# A nanobody against an Imm74 family immunity protein

The target was an Imm74 family immunity protein from an unclassified member of the Sorangiineae, possibly a single domain of it.

Target sequence: MSTIRVVEVTRGHIRVQVGDRSLTIQGEGHLPAPGSPGYLIYANSIRAWDPPHQSDALDLAQKKDILTGVLRHFDAKGTHYTVEGEPT

Starting nanobody: QVQLVESGGGLVQAGGSLRLSCAASGSTFSIFRMGWYRQAPGKERELVAAIIISLGLAYYADSVKGRFTISRDNAKNTVYLQMNSLKPEDTAVYYCAAKDKYEPDYYWGQGTQVTVSS

Computed backbone of the complex, before any changes:
């Protein structure tokens, strides 16, 4: 697996670069406070590469690697986050 | 209201192994992530390994990948860190950490010293 790099985090999306391909993960940003889930990462949204590579294979092992790259990024920044769903 | 108790630290020669344990107790139902951090004197605390509870998904700092393994015993609310091929650079206080879904702050253990002699 090529190095996984988080290119952009917005209130609704996380964009990830893996070699010459990118992938967009759904997210939901909330302020960090008691009772808040922080940044929600929708793991079940890891489904296909962004165009033009949307037809390229993306198996479960690759999806898990991408997710761990995102988790490492958030951990390094100290971001309060939670993960919803699972890669399928 | 989560208490974390670490054990298993100690002195070991380079190339050796240790296994750390972290038992969680209290209100643990919404803990979604447990992991290990370490801090050497004069350095910042750094992530070593973590596991996402519902997924069983483990991930590691680059410096320990292939040498350390995090695992969890669901029945005991316990995570383990198996540390193989230890190097002097691994010398640090190792802290267990737990992340609650709805709390911005981590729960931390008291830490356990790991010392790797050459």
């Amino acid at each position: 697996m090529s190095t996984i790099r988080v290119v952009e985090v917005t209130r609704g999306h996380i964009r990830v670069q893996v070699g010459d391909r990118s992938l967009t993960i759904q997210g939901e940003g909330h302020l960090p406070a008691p009772g808040s889930p922080g940044y929600l990462i929708y793991a079940n949204s890891i489904r296909a590469w962004d165009p033009p590579h949307q037809s390229d294979a993306l198996d479960l092992a690759q999806k898990k690697d991408i997710l761990t790259g995102v988790l490492r990024h958030f951990d390094a920044k100290g971001t309060h986050y939670t993960v919803e769903g699972e890669p399928t | 209201q989560v208490q974390l108790v670490e054990s298993g630290g100690g002195l070991v020669q380079a190339g050796g192994s240790l296994r750390l344990s972290c038992a969680a107790s209290g209100s643990t139902f919404s803990i979604f992530r447990m992991g290990w951090y370490r801090q050497a004197p004069g350095k910042e605390r750094e992530l070593v390994a973590a596991i996402i509870i519902s997924l069983g998904l483990a991930y590691y700092a680059d410096s320990v990948k292939g040498r350390f393994t995090i695992s969890r015993d669901n029945a005991k609310n316990t995570v383990y860190l198996q540390m193989n091929s230890l190097k002097p650079e691994d010398t640090a206080v190792y802290y267990c950490a737990a992340k609650d879904k709805y709390e911005p702050d981590y729960y931390w253990g008291q830490g356990t010293q790991v010392t790797v002699s050459s």

The site combined a helix face running from K64 to D75, a strand from Y81 to E84, and loops at A33 to P37, H80 and G85 to P87. At the start, the nanobody's CDR2 lay mainly on the helix, its CDR1 met the strand, and its CDR3 reached from the strand to the loop around target G35.

All structures and binding changes here were computed, and none was measured in the lab. Nanobody numbering is sequential along the chain. Each design was made from the best one so far, the baseline, and compared with it.

## CDR2 and CDR1 beside the helix

The first design was I53→L + A58→P, both in CDR2. I53 had no lasting contact with the target, and A58 only grazed target T68. The computed verdict was a large loss, and the complex could not be placed reliably. Since neither residue offered much contact, the damage may have been to the loop's shape. Proline restricts the backbone and removes an amide hydrogen, but the two mutations were never separated.

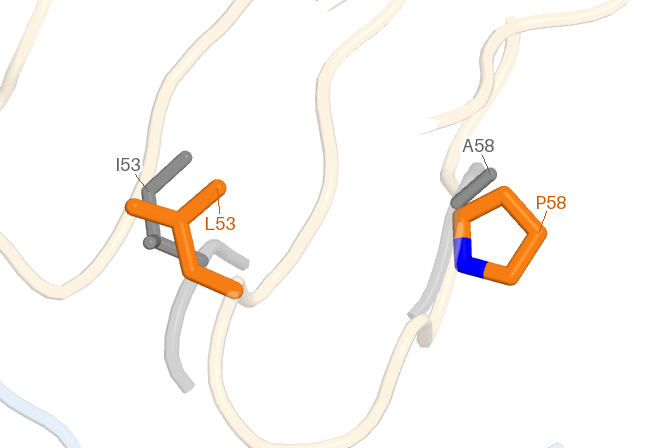
Close-up of I53→L + A58→P, with old side chains gray and new ones orange; target residues, blue in these views, are too distant to be drawn here. Throughout, dashed lines are the polar contacts of just the one model drawn; only those that persist from model to model count as bonds in the text.

R33→Q changed a CDR1 arginine that formed a salt bridge with target D75 and a hydrogen bond to target Y81. This variant was predicted to perform better and became the baseline. Glutamine kept the bond to Y81, while the nanobody's K99 took over the salt bridge. One cation may have been enough beside D75, with a smaller, neutral neighbour leaving the lysine room to approach.

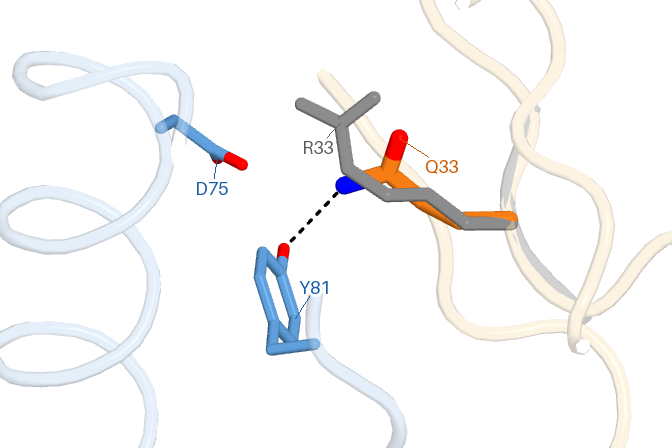
R33→Q with target D75 and Y81.

## CDR3 along the target's loops

Y102→S shortened a residue that packed against target G35 and shared a backbone-to-backbone hydrogen bond with it. Versus the baseline, it was predicted to bind worse. Serine kept both interactions, so the contacts alone did not explain the loss. The ring may have covered more surface or steadied CDR3.

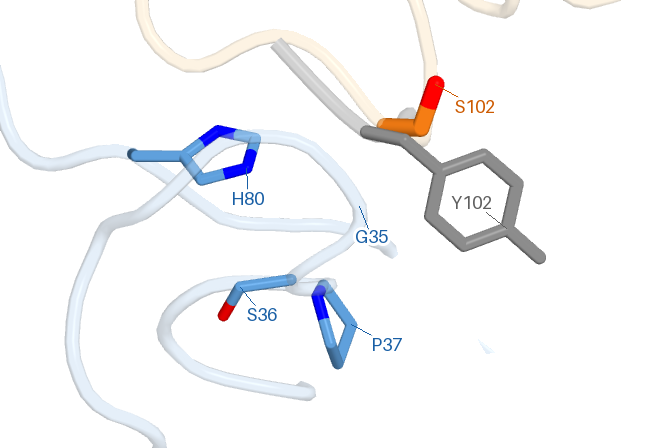
Y102→S with target G35, S36, P37 and H80.

Y106→H altered a tyrosine that only brushed target D75 and G78. The modelled result was neutral, and the baseline stayed. Histidine made no persistent contact, consistent with a peripheral position where either ring contributed little.

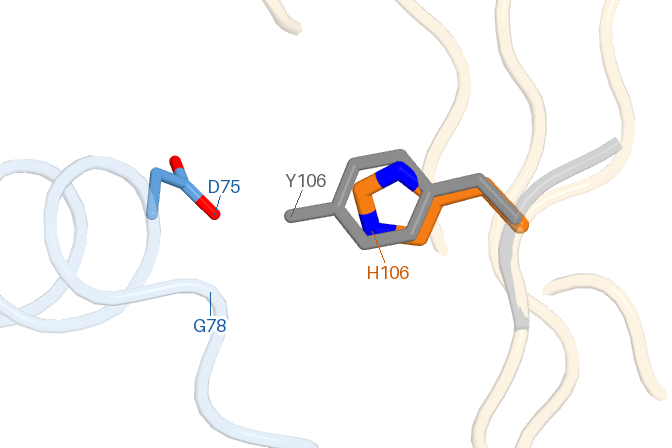
Y106→H with target D75 and G78.

P104→S replaced a proline resting against target P34 and H80. The variant was expected to perform worse than the baseline. Serine still touched H80 but lost P34. A proline ring offers a compact nonpolar surface and stiffens its own loop, and serine probably gave up some of both.

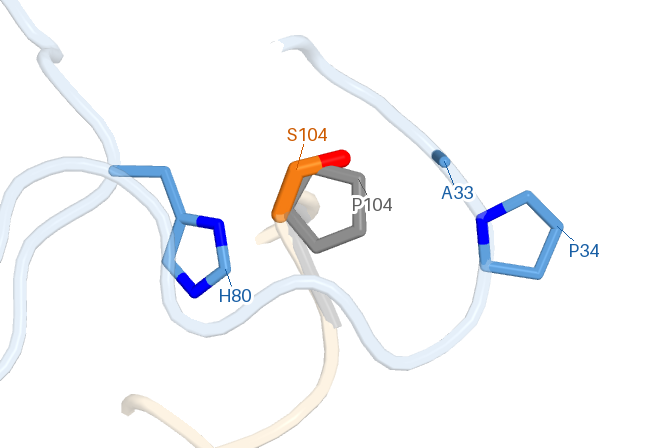
P104→S with target A33, P34 and H80.

## The polar patch at D75 and Y81

K99→Q removed the charge from the CDR3 lysine that now paired with target D75 and hydrogen-bonded to target Y81. Predicted binding was far worse, with no dependable binding mode. Glutamine can donate hydrogen bonds but cannot form a salt bridge, and with R33 already gone, D75 was probably left without a countercharge.

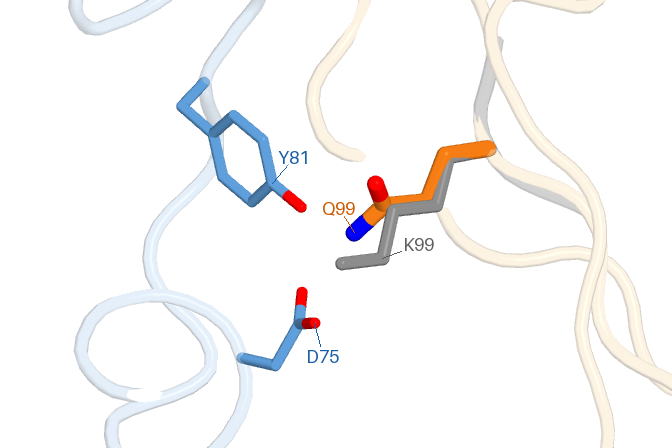
K99→Q overlaid on the baseline pose, with target D75 and Y81.

K99→F put an aromatic ring in place of the same lysine and its bonds to D75 and Y81. The prediction was a large loss, and the nanobody found no convincing position. Phenylalanine could supply neither polar interaction, and a nonpolar ring is a poor neighbour for a carboxylate.

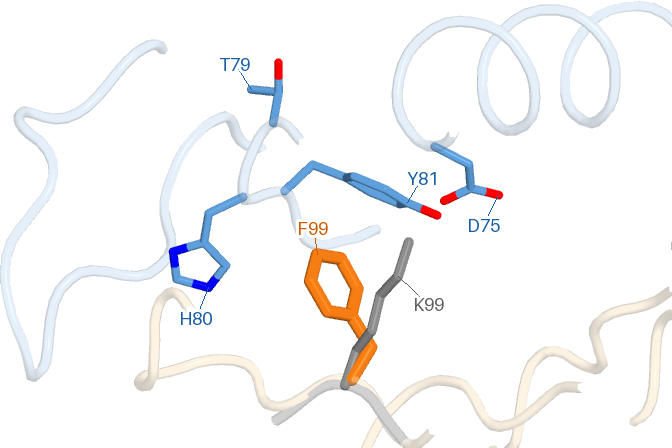
K99→F overlaid on the baseline pose, with target D75, T79, H80 and Y81.

Q33→F tried that ring at the CDR1 glutamine bonded to target Y81. The modelled variant performed far worse, again without a reliable complex. Arginine and glutamine had both provided a flexible arm with a hydrogen-bonding tip. A rigid ring lacked that tip and may also have crowded the patch.

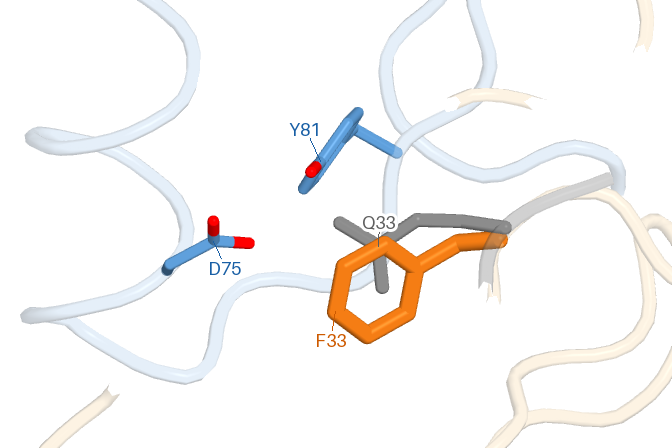
Q33→F overlaid on the baseline pose, with target D75 and Y81.

## The G35 loop, the helix and the strand

Y102→W enlarged the CDR3 residue that lay against target G35 and bonded to its backbone. Versus the baseline, it was predicted to bind far worse, and its placement was uncertain. Aromatic character was apparently not enough. With serine also unfavourable, the position seemed to suit tyrosine's particular size and shape.

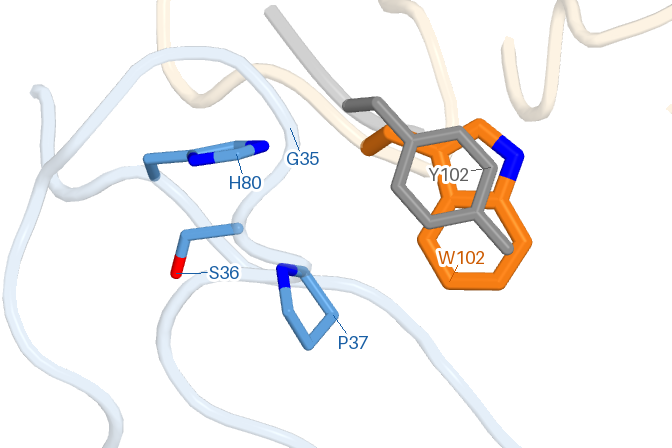
Y102→W overlaid on the baseline pose, with target G35, S36, P37 and H80.

L57→F + Y102→S changed both CDR2 and CDR3. L57 packed on K64, L67 and T68 of the target helix, while Y102 held target G35. The computed verdict was a large loss. S102 kept its G35 contacts, F57 traded T68 for target L71, and the nanobody's I52 lost its own contact with L71. Y102→S alone had cost less, so the phenylalanine probably added to the damage by displacing I52.

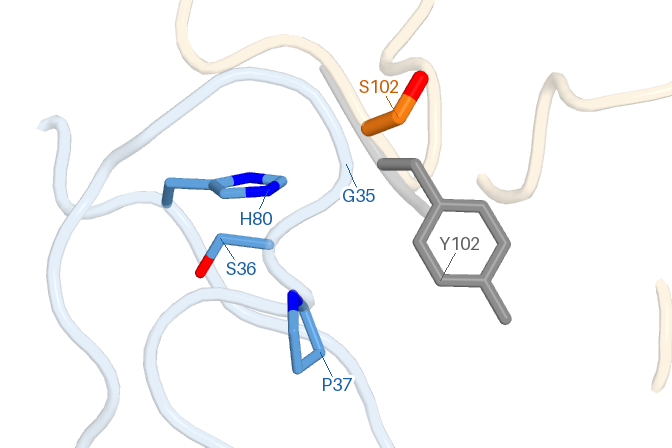
The Y102→S mutation of this pair, with target G35, S36, P37 and H80.

F32→L replaced the CDR1 ring lying against target Y81 and T82. The variant was predicted to perform far worse, and no trustworthy complex emerged. Leucine is also hydrophobic, which suggested that the strand called for a broad, flat surface.

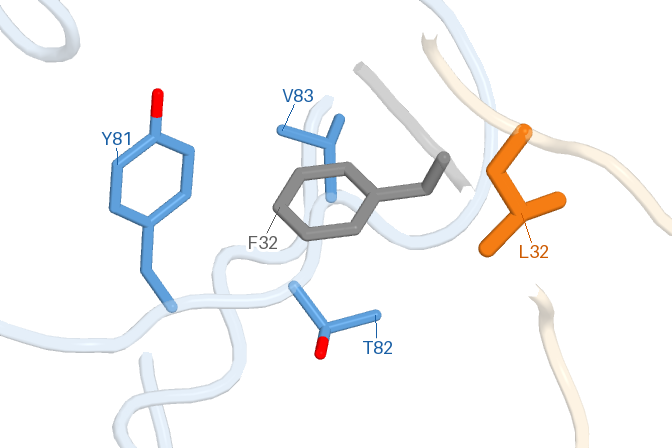
F32→L with target Y81, T82 and V83.

K99→Y returned to the lysine bonded to target D75 and Y81. Binding was expected to be far worse, with the docking unresolved. Tyrosine's hydroxyl could in principle bond to either partner, but like glutamine and phenylalanine it was uncharged. The missing positive charge was the simplest explanation for all three.

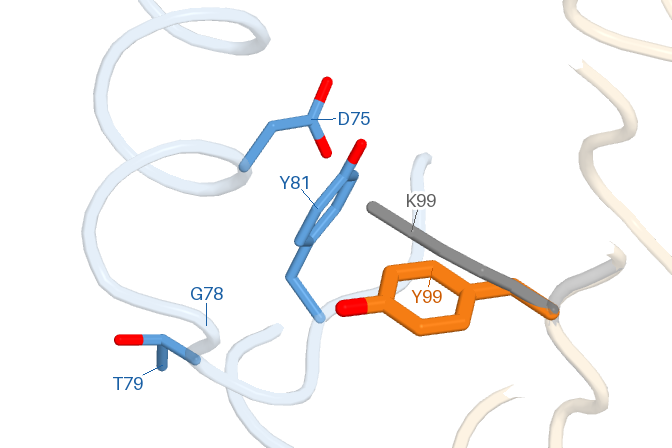
K99→Y overlaid on the baseline pose, with target D75, G78, T79 and Y81.

F32→V put a small branched side chain where the ring met target Y81 and T82. The modelled result was a loss. Valine made no lasting contact, and the nanobody's K99 gave up its D75 salt bridge while gaining a hydrogen bond to the Y81 backbone. F32 may therefore have helped position the polar patch. The contacts did not explain why valine cost less than leucine.

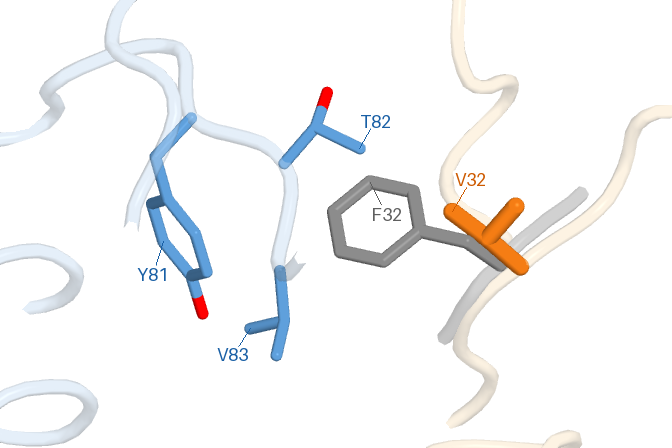
F32→V with target Y81, T82 and V83.

Q33→Y + Y102→K changed the glutamine bonded to target Y81 and the tyrosine on target G35. This variant was predicted to perform far worse and could not be docked with confidence. Either mutation could have been responsible, since a ring at 33 and other replacements at 102 had each been unfavourable.

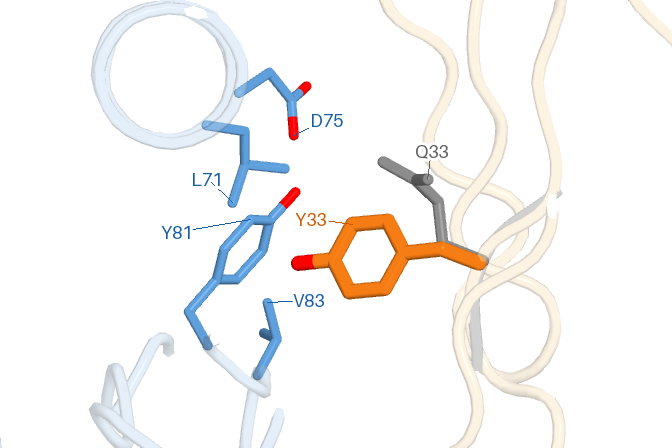
The Q33→Y mutation of this pair overlaid on the baseline pose, with target L71, D75, Y81 and V83.

F32→G + Y106→H removed the side chain resting on target Y81 and T82 and changed the tyrosine skimming target D75 and G78. Predicted binding was far worse than the baseline's, with no settled arrangement. Y106→H alone had been neutral, so glycine was the likelier cause, leaving nothing to pack on the strand and perhaps loosening CDR1.

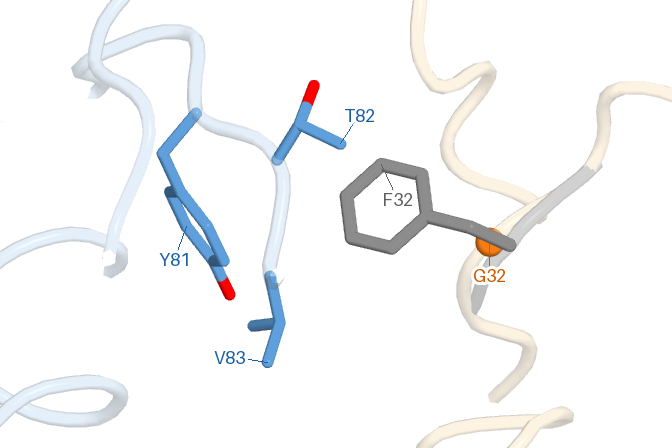
The F32→G mutation of this pair, with target Y81, T82 and V83.

## CDR2 and the loop around E86

S54→H enlarged a CDR2 serine that had no consistent target contact. The computed verdict was a gain, and this design became the baseline. Histidine packed against target E86 and hydrogen-bonded to it, although the nanobody's Y59 lost its bond to target Y81. The longer side chain probably bridged a gap that serine could not, bringing a hydrogen-bond donor to an acidic loop.

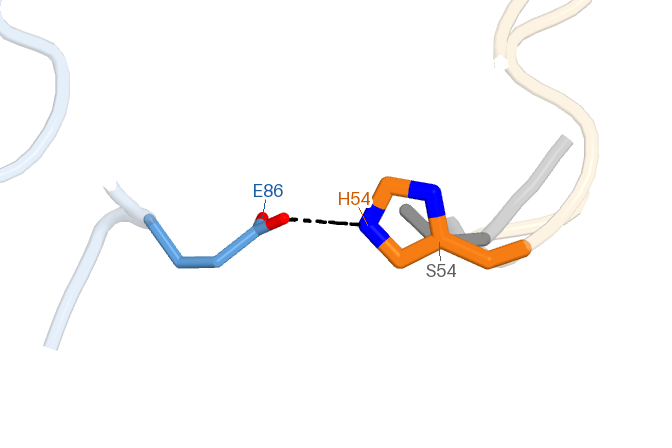
S54→H with target E86, the two binders superimposed.

L55→I + E103→K changed two residues that made little contact in this baseline. L55 grazed target K64, and E103 brushed target Y81 and T82. The variant was predicted to perform better, and both mutations were carried forward. I55 packed on target E86 and P87, as L55 had in the starting design. The K103 backbone bonded to target H80, and the nanobody's Y59 regained its bond to Y81. Isoleucine may have fitted the loop better, and lysine may have suited a site bearing several acidic residues, but neither was tested alone.

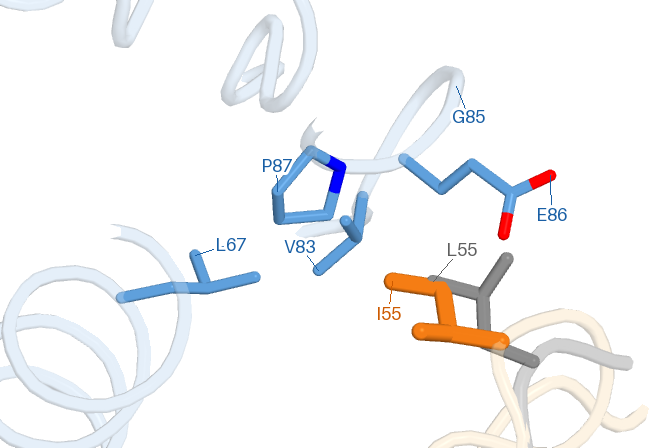
The L55→I mutation of this pair, the two binders superimposed, with target L67, V83, G85, E86 and P87.

## CDR3 and CDR2 along the strand

K99→Y + Y106→H revisited two mutations on the new baseline. K99 paired with target D75 and both bonded to and packed on target Y81, while Y106 lay at the edge of D75. The pair was predicted to bind far worse, without a credible complex. The earlier single mutations pointed to K99→Y, and the gains elsewhere apparently could not make up for losing the lysine.

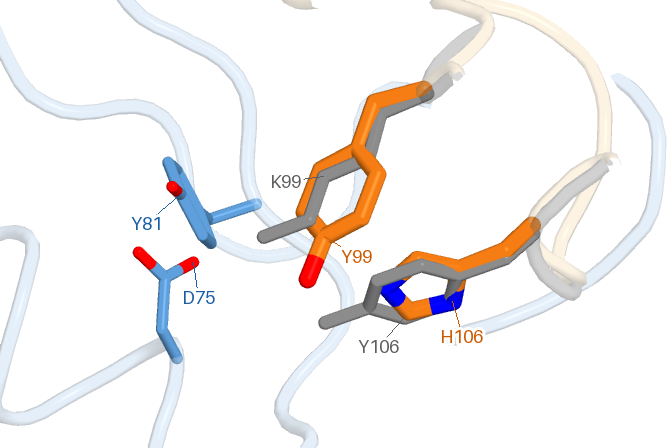
K99→Y + Y106→H overlaid on the baseline pose, with target D75 and Y81.

H54→Y + K101→M altered residues at opposite ends of the strand. H54 by now packed on target V83 and bonded to the backbone of target G85. K101 packed on target T82 and bonded through its own backbone to target H80. The modelled result was a large loss, with no reliable placement. Tyrosine may have been too long for the histidine's niche, or losing the lysine's charge may have mattered; the design could not distinguish these.

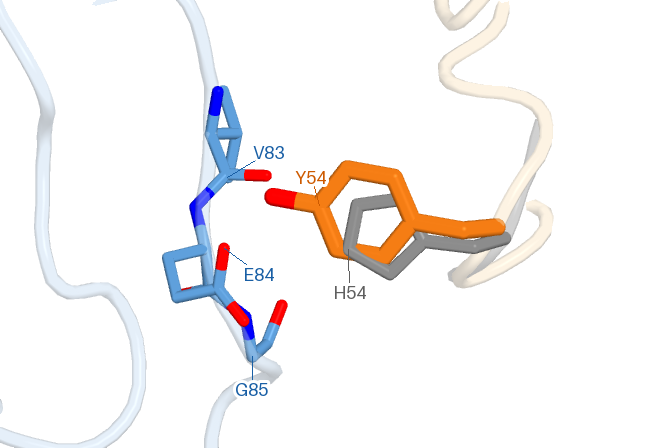
The H54→Y mutation of this pair overlaid on the baseline pose, with target V83, E84 and G85.

## The whole interface

The best design carried R33→Q + S54→H + L55→I + E103→K. It was predicted to bind far better than the starting nanobody, with a confidently modelled interface.

Final nanobody: QVQLVESGGGLVQAGGSLRLSCAASGSTFSIFQMGWYRQAPGKERELVAAIIIHIGLAYYADSVKGRFTISRDNAKNTVYLQMNSLKPEDTAVYYCAAKDKYKPDYYWGQGTQVTVSS

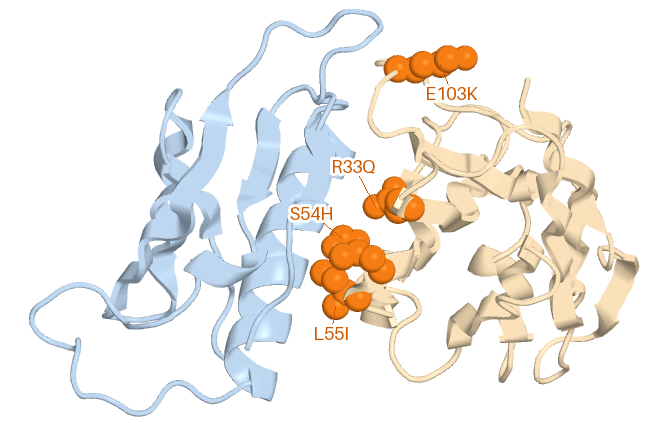
The final complex, with the target pale blue, the nanobody pale orange and the side chains that differ from the start as orange spheres.

The predictions favored a polar centre on target D75 and Y81, served by a positively charged lysine at nanobody position 99 and a neutral, hydrogen-bonding glutamine at 33. Beside it, they favored phenylalanine at 32, lying against target Y81 and T82.

On the target helix, the preferred model placed the aliphatic I52 and L57 against L71, L67 and K64. The nanobody's Y59 bonded to target D75 and Y81, and its D62 paired with target R72, although I52, Y59 and D62 were never varied. At the edges, the predictions favored histidine at 54 near target V83 to E86, tyrosine at 102 on target G35, and proline at 104 against target H80. I55 and K103 were supported only as a pair, and position 106 accepted either tyrosine or histidine.

The changes to avoid, by these predictions, were an uncharged residue at 99, an aromatic ring at 33, a smaller side chain at 32, serine or tryptophan at 102, serine at 104 and probably a bulky ring at 57.